Tuning a minibinder against a Polyangium fumosum protein

The target is a STAS/SEC14 domain-containing protein from Polyangium fumosum.

Target sequence: MSAVRDESFAIIEEPDLAIAHYVGHVTGDDVRRLTAIRRRFSDGKPYVFLIIDLHRMVHLSSEARRVASETSGTPDDDVTIHGVAIVGARYQFRVLGSMLFRAIQLLRRTTGFPVRFLDTHTEARAWFEERRRELGLRRPGAVGPLDP

Starting binder: MLSRREREEERRKRREVRRAALSVLHRYFSKPYDAIENNPDLSDEEMERIASDAFREMEREVRKIMDRFGLSEDEFFRFFRR

All structures and binding outcomes here are computed predictions, not measurements.

Q: What do Phe77→His and Phe80→Met do in the starting binder's third helix?

A: The mutant is a better predicted binder and becomes the template, the design that further swaps build on. His77 keeps phenylalanine's contacts with target Leu107 and Arg109, adding hydrogen bonds to the former's backbone and to Arg109. Met80 stays on Leu107 but leaves target Arg108. A polar ring may suit this partly greasy, partly charged patch, though neither swap is tested alone.

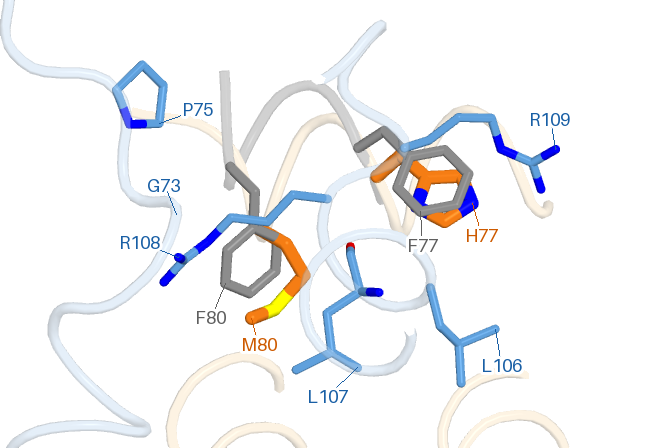
Phe77→His and Phe80→Met near target Leu107, Arg108 and Arg109, with old side chains gray, new ones orange and target residues blue. Dashes in these pictures mark polar contacts in a single prediction; the discussion ignores those that don't recur across predictions.

Q: How about Asp44→His and Glu48→Asp in the second helix?

A: The pair is predicted to be harmful. Both positions still touch target Tyr91, and the shorter Asp48 keeps the hydrogen bond to it while losing target Val95. Binder Phe55 also slips off target Met99 and Ala103, so the cost may lie away from the swaps.

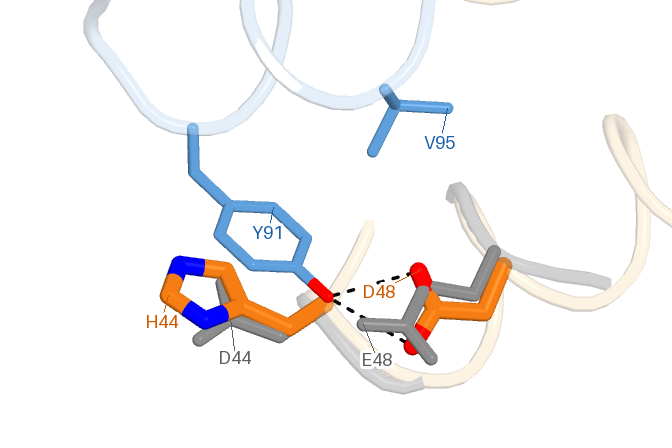
Glu48→Asp and Asp44→His beside target Tyr91 and Val95.

Q: What happens with Ala21→Tyr in the first helix and His77→Ile?

A: This is a far poorer predicted binder. Tyr21 leans on target Leu107, which alanine only grazed, but binder Leu25 loses that residue. Ile77 also leaves Leu107 and, lacking polar atoms in its side chain, gives up histidine's hydrogen bonds. Crowding and lost bonds could both contribute.

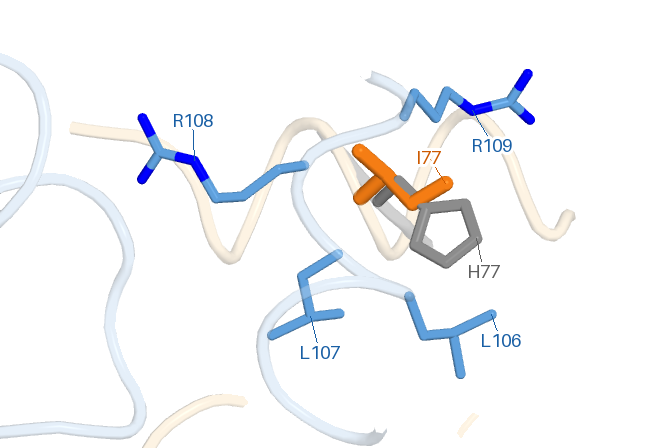
His77→Ile beside target Leu107 and Arg109.

Q: And Glu73→Gln with Met80→Ile, both in the third helix?

A: The mutant is a poorer predicted binder than the template. Gln73 hydrogen-bonds to target Arg109, which glutamate hardly reached, and Ile80 adds target Arg108 to methionine's Leu107 contact. These gains do not explain the decline.

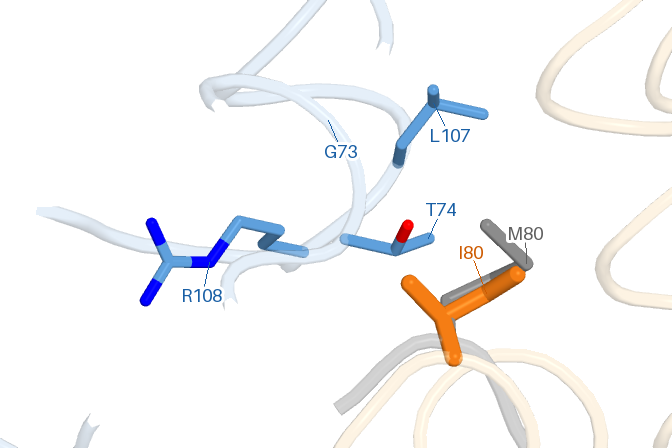
Met80→Ile beside target Leu107 and Arg108.

Q: What comes of Ala21→Val, Phe29→Leu and Glu59→Asp?

A: Together they are predicted to be very harmful. Phe29, in the first helix, spans target Arg65, Leu96 and Leu100. The smaller leucine nestles only against Leu100, with a backbone hydrogen bond to Arg65, and binder Tyr33 loses target Leu60. Asp59 mostly withdraws from target Leu106, while Val21, like alanine, just brushes Leu107.

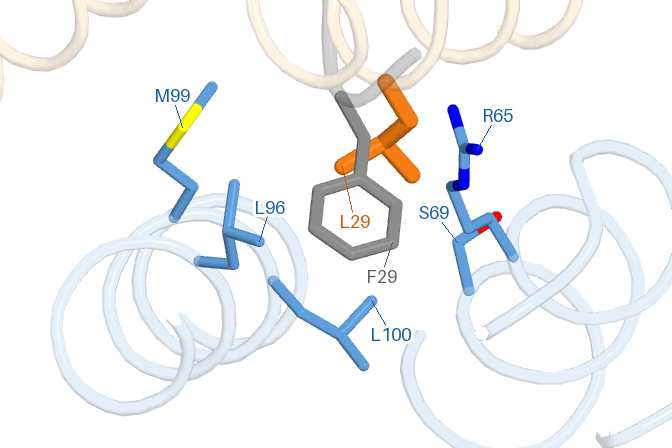
Phe29→Leu among target Arg65, Leu96 and Leu100.

Q: How does the template take Ser30→Gln and Glu73→Pro?

A: The result is a poorer predicted binder. Serine hardly met target Arg65, whereas the longer Gln30 hydrogen-bonds to it and to target Ser62. Pro73 remains marginal to the interface, but proline can strain a helix. Binder Phe55 again loses target Met99 and Ala103, which may outweigh the new bonds.

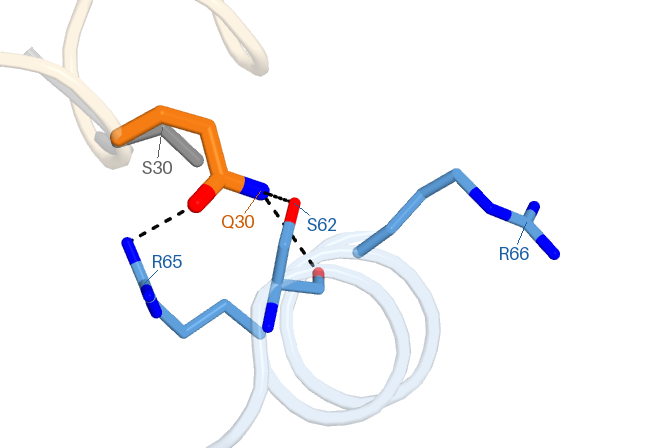
Ser30→Gln beside target Ser62 and Arg65.

Q: What if the swaps are Tyr33→Glu, Phe55→Asp and Arg82→Glu?

A: They make a much poorer predicted binder. Tyr33 hydrogen-bonds to target His59 and the Leu60 backbone while resting against Leu60, Arg65, Phe93 and Leu96. Glu33 keeps only Arg65, forming a salt bridge as binder Asp34 loses its own. Asp55 retains target Arg102 but abandons Met99, Ala103 and Leu106, and the terminal Glu82 has no lasting contact. Acids seem poor substitutes for rings on these largely nonpolar surfaces.

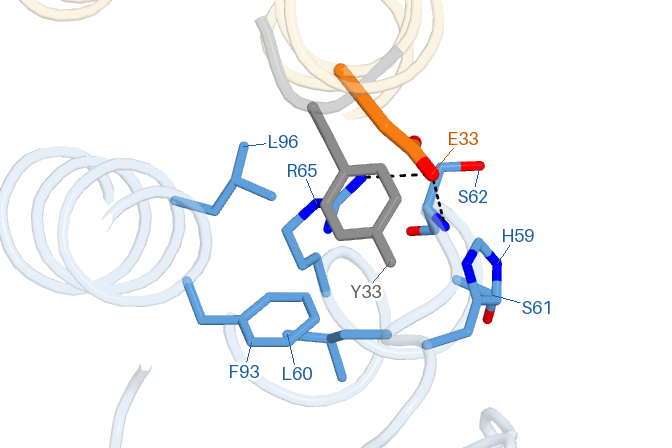
Tyr33→Glu near target His59, Leu60, Arg65, Phe93 and Leu96.

Q: What about the uncharged swaps Tyr33→Gln and Phe55→Tyr?

A: These are predicted to be very harmful too. Gln33 touches target Arg65 and Leu96 but loses tyrosine's hydrogen bonds and its fit against Leu60 and Phe93. Tyr55 holds target Arg102 and Leu106 yet loses Met99 and Ala103. Added charge is therefore unlikely to be the whole problem at these positions.

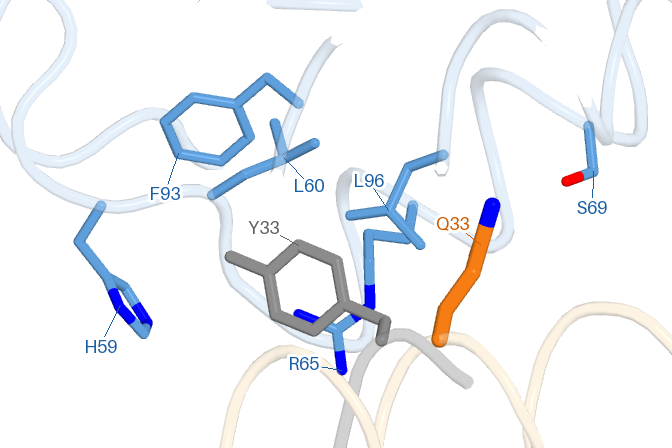
Tyr33→Gln near target His59, Leu60, Arg65, Phe93 and Leu96.

Q: Where do Leu22→Phe, Phe55→Leu and Arg81→Asn lead?

A: The trio is predicted to be helpful, and this mutant becomes the template. Leu22 only skimmed target Arg108, whereas Phe22 lies against target Glu70 and Gly73, where glycine's lack of a side chain may leave room for a ring. Leu55 gives up target Leu106 but keeps Met99, Arg102 and Ala103. Asn81 preserves a hydrogen bond to the Arg108 backbone, adds further bonding to that residue and removes a positive charge beside it. Any of these swaps could contribute.

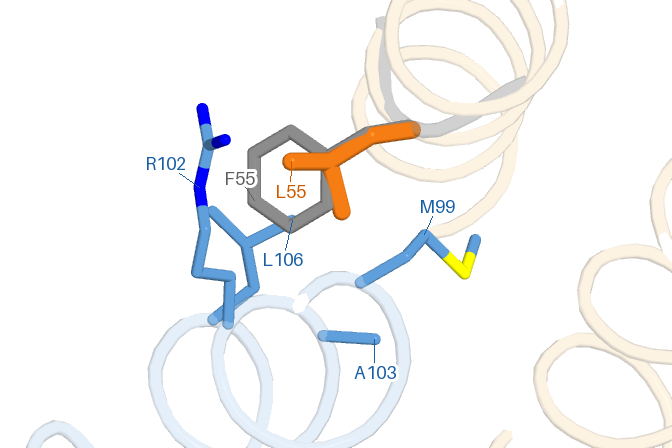
Phe55→Leu among target Met99, Arg102, Ala103 and Leu106.

Q: On this template, what do Phe29→Leu and Asp44→His do?

A: Out comes a far poorer predicted binder. Leu29 keeps target Leu100 but loses Arg65 and Leu96, and nearby binder residues Leu25 and Ser30 lose contacts too. His44 touches target Tyr91 as aspartate did, so suspicion falls on position 29.

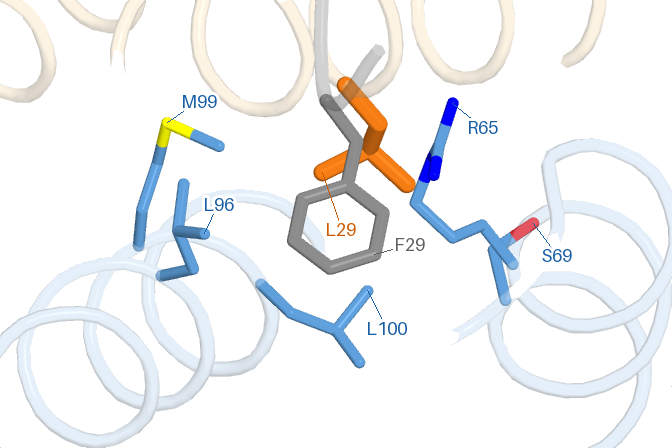
Phe29→Leu near target Arg65, Leu96 and Leu100.

Q: What is the effect of Asp34→Asn, Glu48→Ala and Glu59→Arg?

A: The set is predicted to be about neutral, and the template stays. Asn34 loses the salt bridge to target Arg65, and Ala48 loses the Tyr91 hydrogen bond and most contact with Val95. Arg59 still touches target Leu106 but brings positive charge near Arg102. Those polar links look dispensable, and losing Val95 is unlikely by itself to explain the earlier Glu48→Asp result.

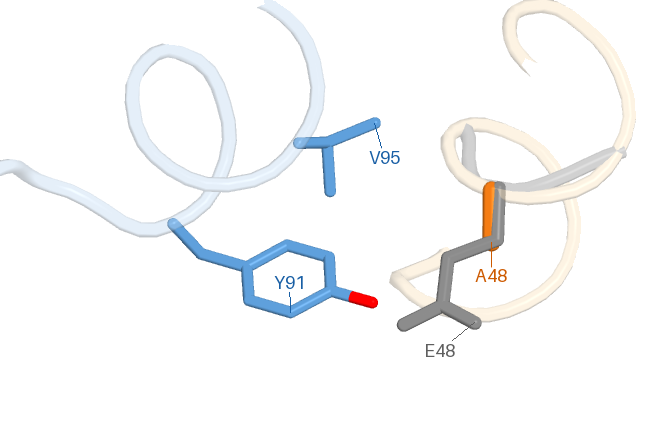
Glu48→Ala beside target Tyr91 and Val95.

Q: How do Phe22→Tyr and Leu55→Lys fare?

A: The prediction is that they are very harmful. Tyr22 shifts off target Gly73, keeping Glu70, touching Ser69 and Leu107, and hydrogen-bonding to Arg108. Lys55 gives up leucine's contacts and puts a positive charge beside target Arg102. Lost nonpolar contact and repulsion are plausible causes, though the tyrosine may share the blame.

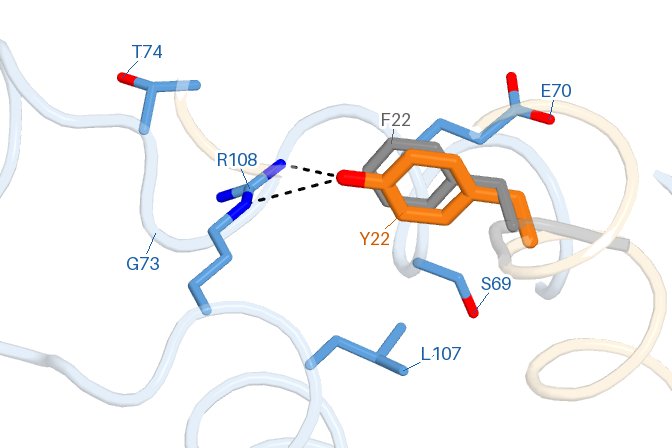
Phe22→Tyr near target Ser69, Glu70, Gly73, Leu107 and Arg108.

Q: What if Phe29→Leu comes with Glu59→Ala?

A: This mutant is a much poorer predicted binder. Leu29 touches target Met99 and Leu100 but leaves Arg65 and Leu96, and binder Tyr33 loses its hydrogen bond to target His59. Ala59 still meets target Leu106, making it the less likely cause.

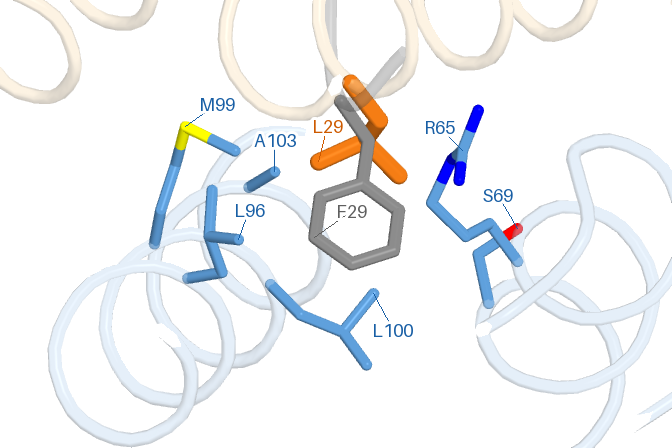
Phe29→Leu near target Arg65, Leu96, Met99 and Leu100.

Q: And Phe29→Leu with Ile36→Phe, further along the first helix?

A: Again the pair is predicted to be very harmful. Phe36 adds target Val95 to isoleucine's contacts with Gln92 and Leu96, but Leu29 keeps only Leu96. Whatever its partner swap, leucine seems too small to span the surface that phenylalanine covers.

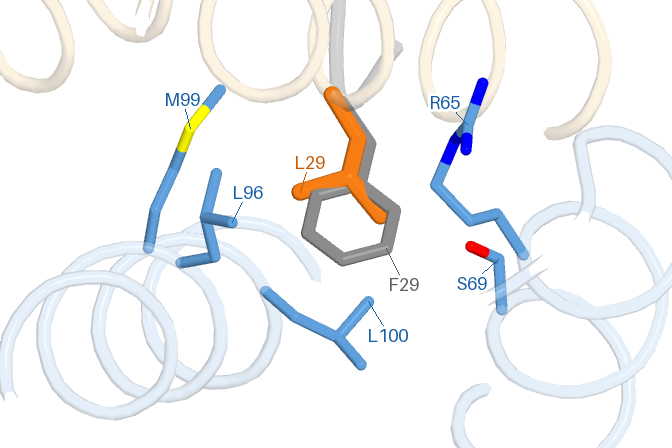
Phe29→Leu beside target Arg65, Leu96 and Leu100.

Q: What follows from Asp44→His and Glu75→Gln?

A: These swaps are predicted to be harmless, with no real gain, so the template stands. His44 keeps the contact with target Tyr91, and neither residue at position 75 steadily meets the target. This suggests that the earlier mutants containing His44 suffer mainly from their other swaps.

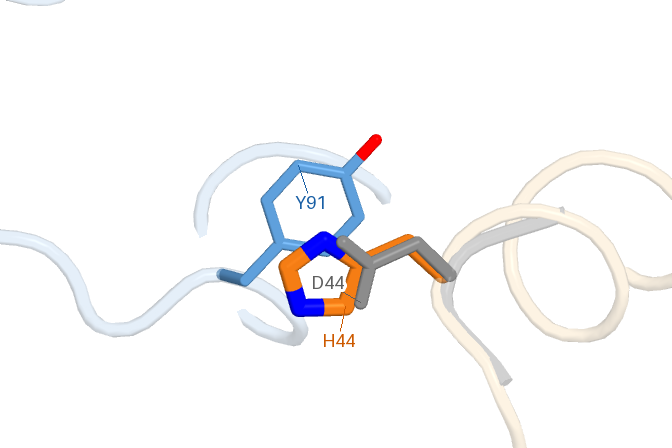
Asp44→His beside target Tyr91.

Q: What do Tyr28→Arg and Glu73→Arg bring?

A: They give a poorer predicted binder. Arg28 loses tyrosine's faint contact with target Met99, and Arg73, like glutamate, scarcely reaches target Arg109. Elsewhere, binder Phe22, Leu25 and Pro32 lose target Gly73, Leu100 and Leu96, respectively. Extra positive charge may suit this arginine-rich face badly, though the swapped residues' own contacts explain little.

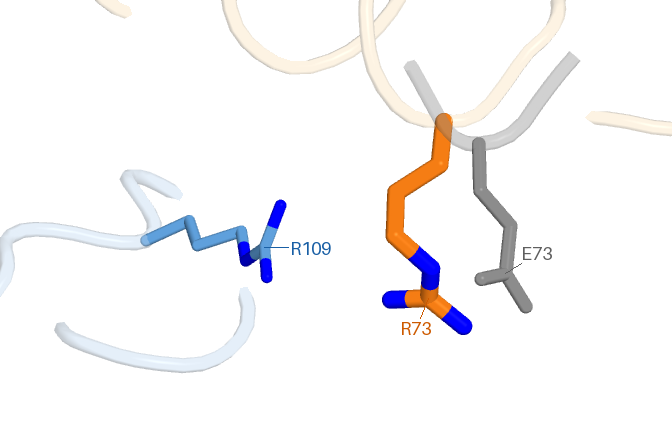
Glu73→Arg near target Arg109.

The best design carries Leu22→Phe, Phe55→Leu, Phe77→His, Phe80→Met and Arg81→Asn. It is a far better predicted binder than the starting design, and its interface is modelled with confidence.

Final binder: MLSRREREEERRKRREVRRAAFSVLHRYFSKPYDAIENNPDLSDEEMERIASDALREMEREVRKIMDRFGLSEDEFHRFMNR

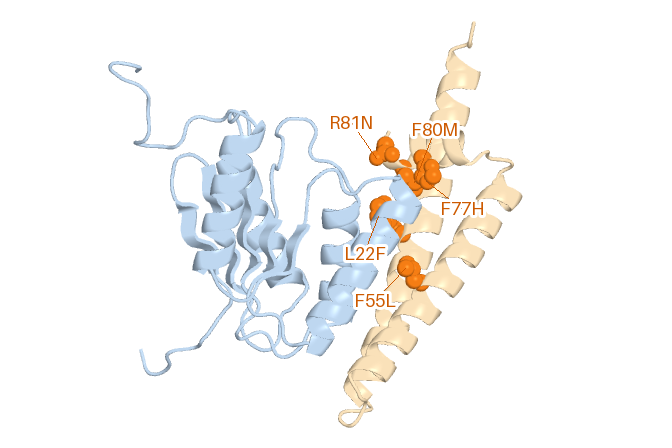
The whole final complex, with the target pale blue, the binder pale orange and side chains that differ from the start as orange spheres.

So what does this target want? The predictions favor aromatic rings along the binder's first helix: Phe29 across target Arg65, Leu96 and Leu100, Tyr33 bonding to target His59 and Leu60, and Phe22 over target Gly73. Binder position 55 does best with a nonpolar side chain, such as leucine, that reaches target Met99 and Ala103. Around target Leu107, Arg108 and Arg109, the favored binder combination is Met80 with polar His77 and Asn81, although the histidine's hydrogen bonds do not persist in the final model.

Binder positions 34, 44, 48, 59 and 75 tolerate at least some swaps. The predictions argue against shrinking Phe29, trading Tyr33 for glutamate or glutamine, putting charged or polar groups at position 55, and perhaps replacing Glu73. These lessons are inferred from combined swaps, but they suggest that extra hydrogen bonds seldom make up for a disturbed nonpolar fit.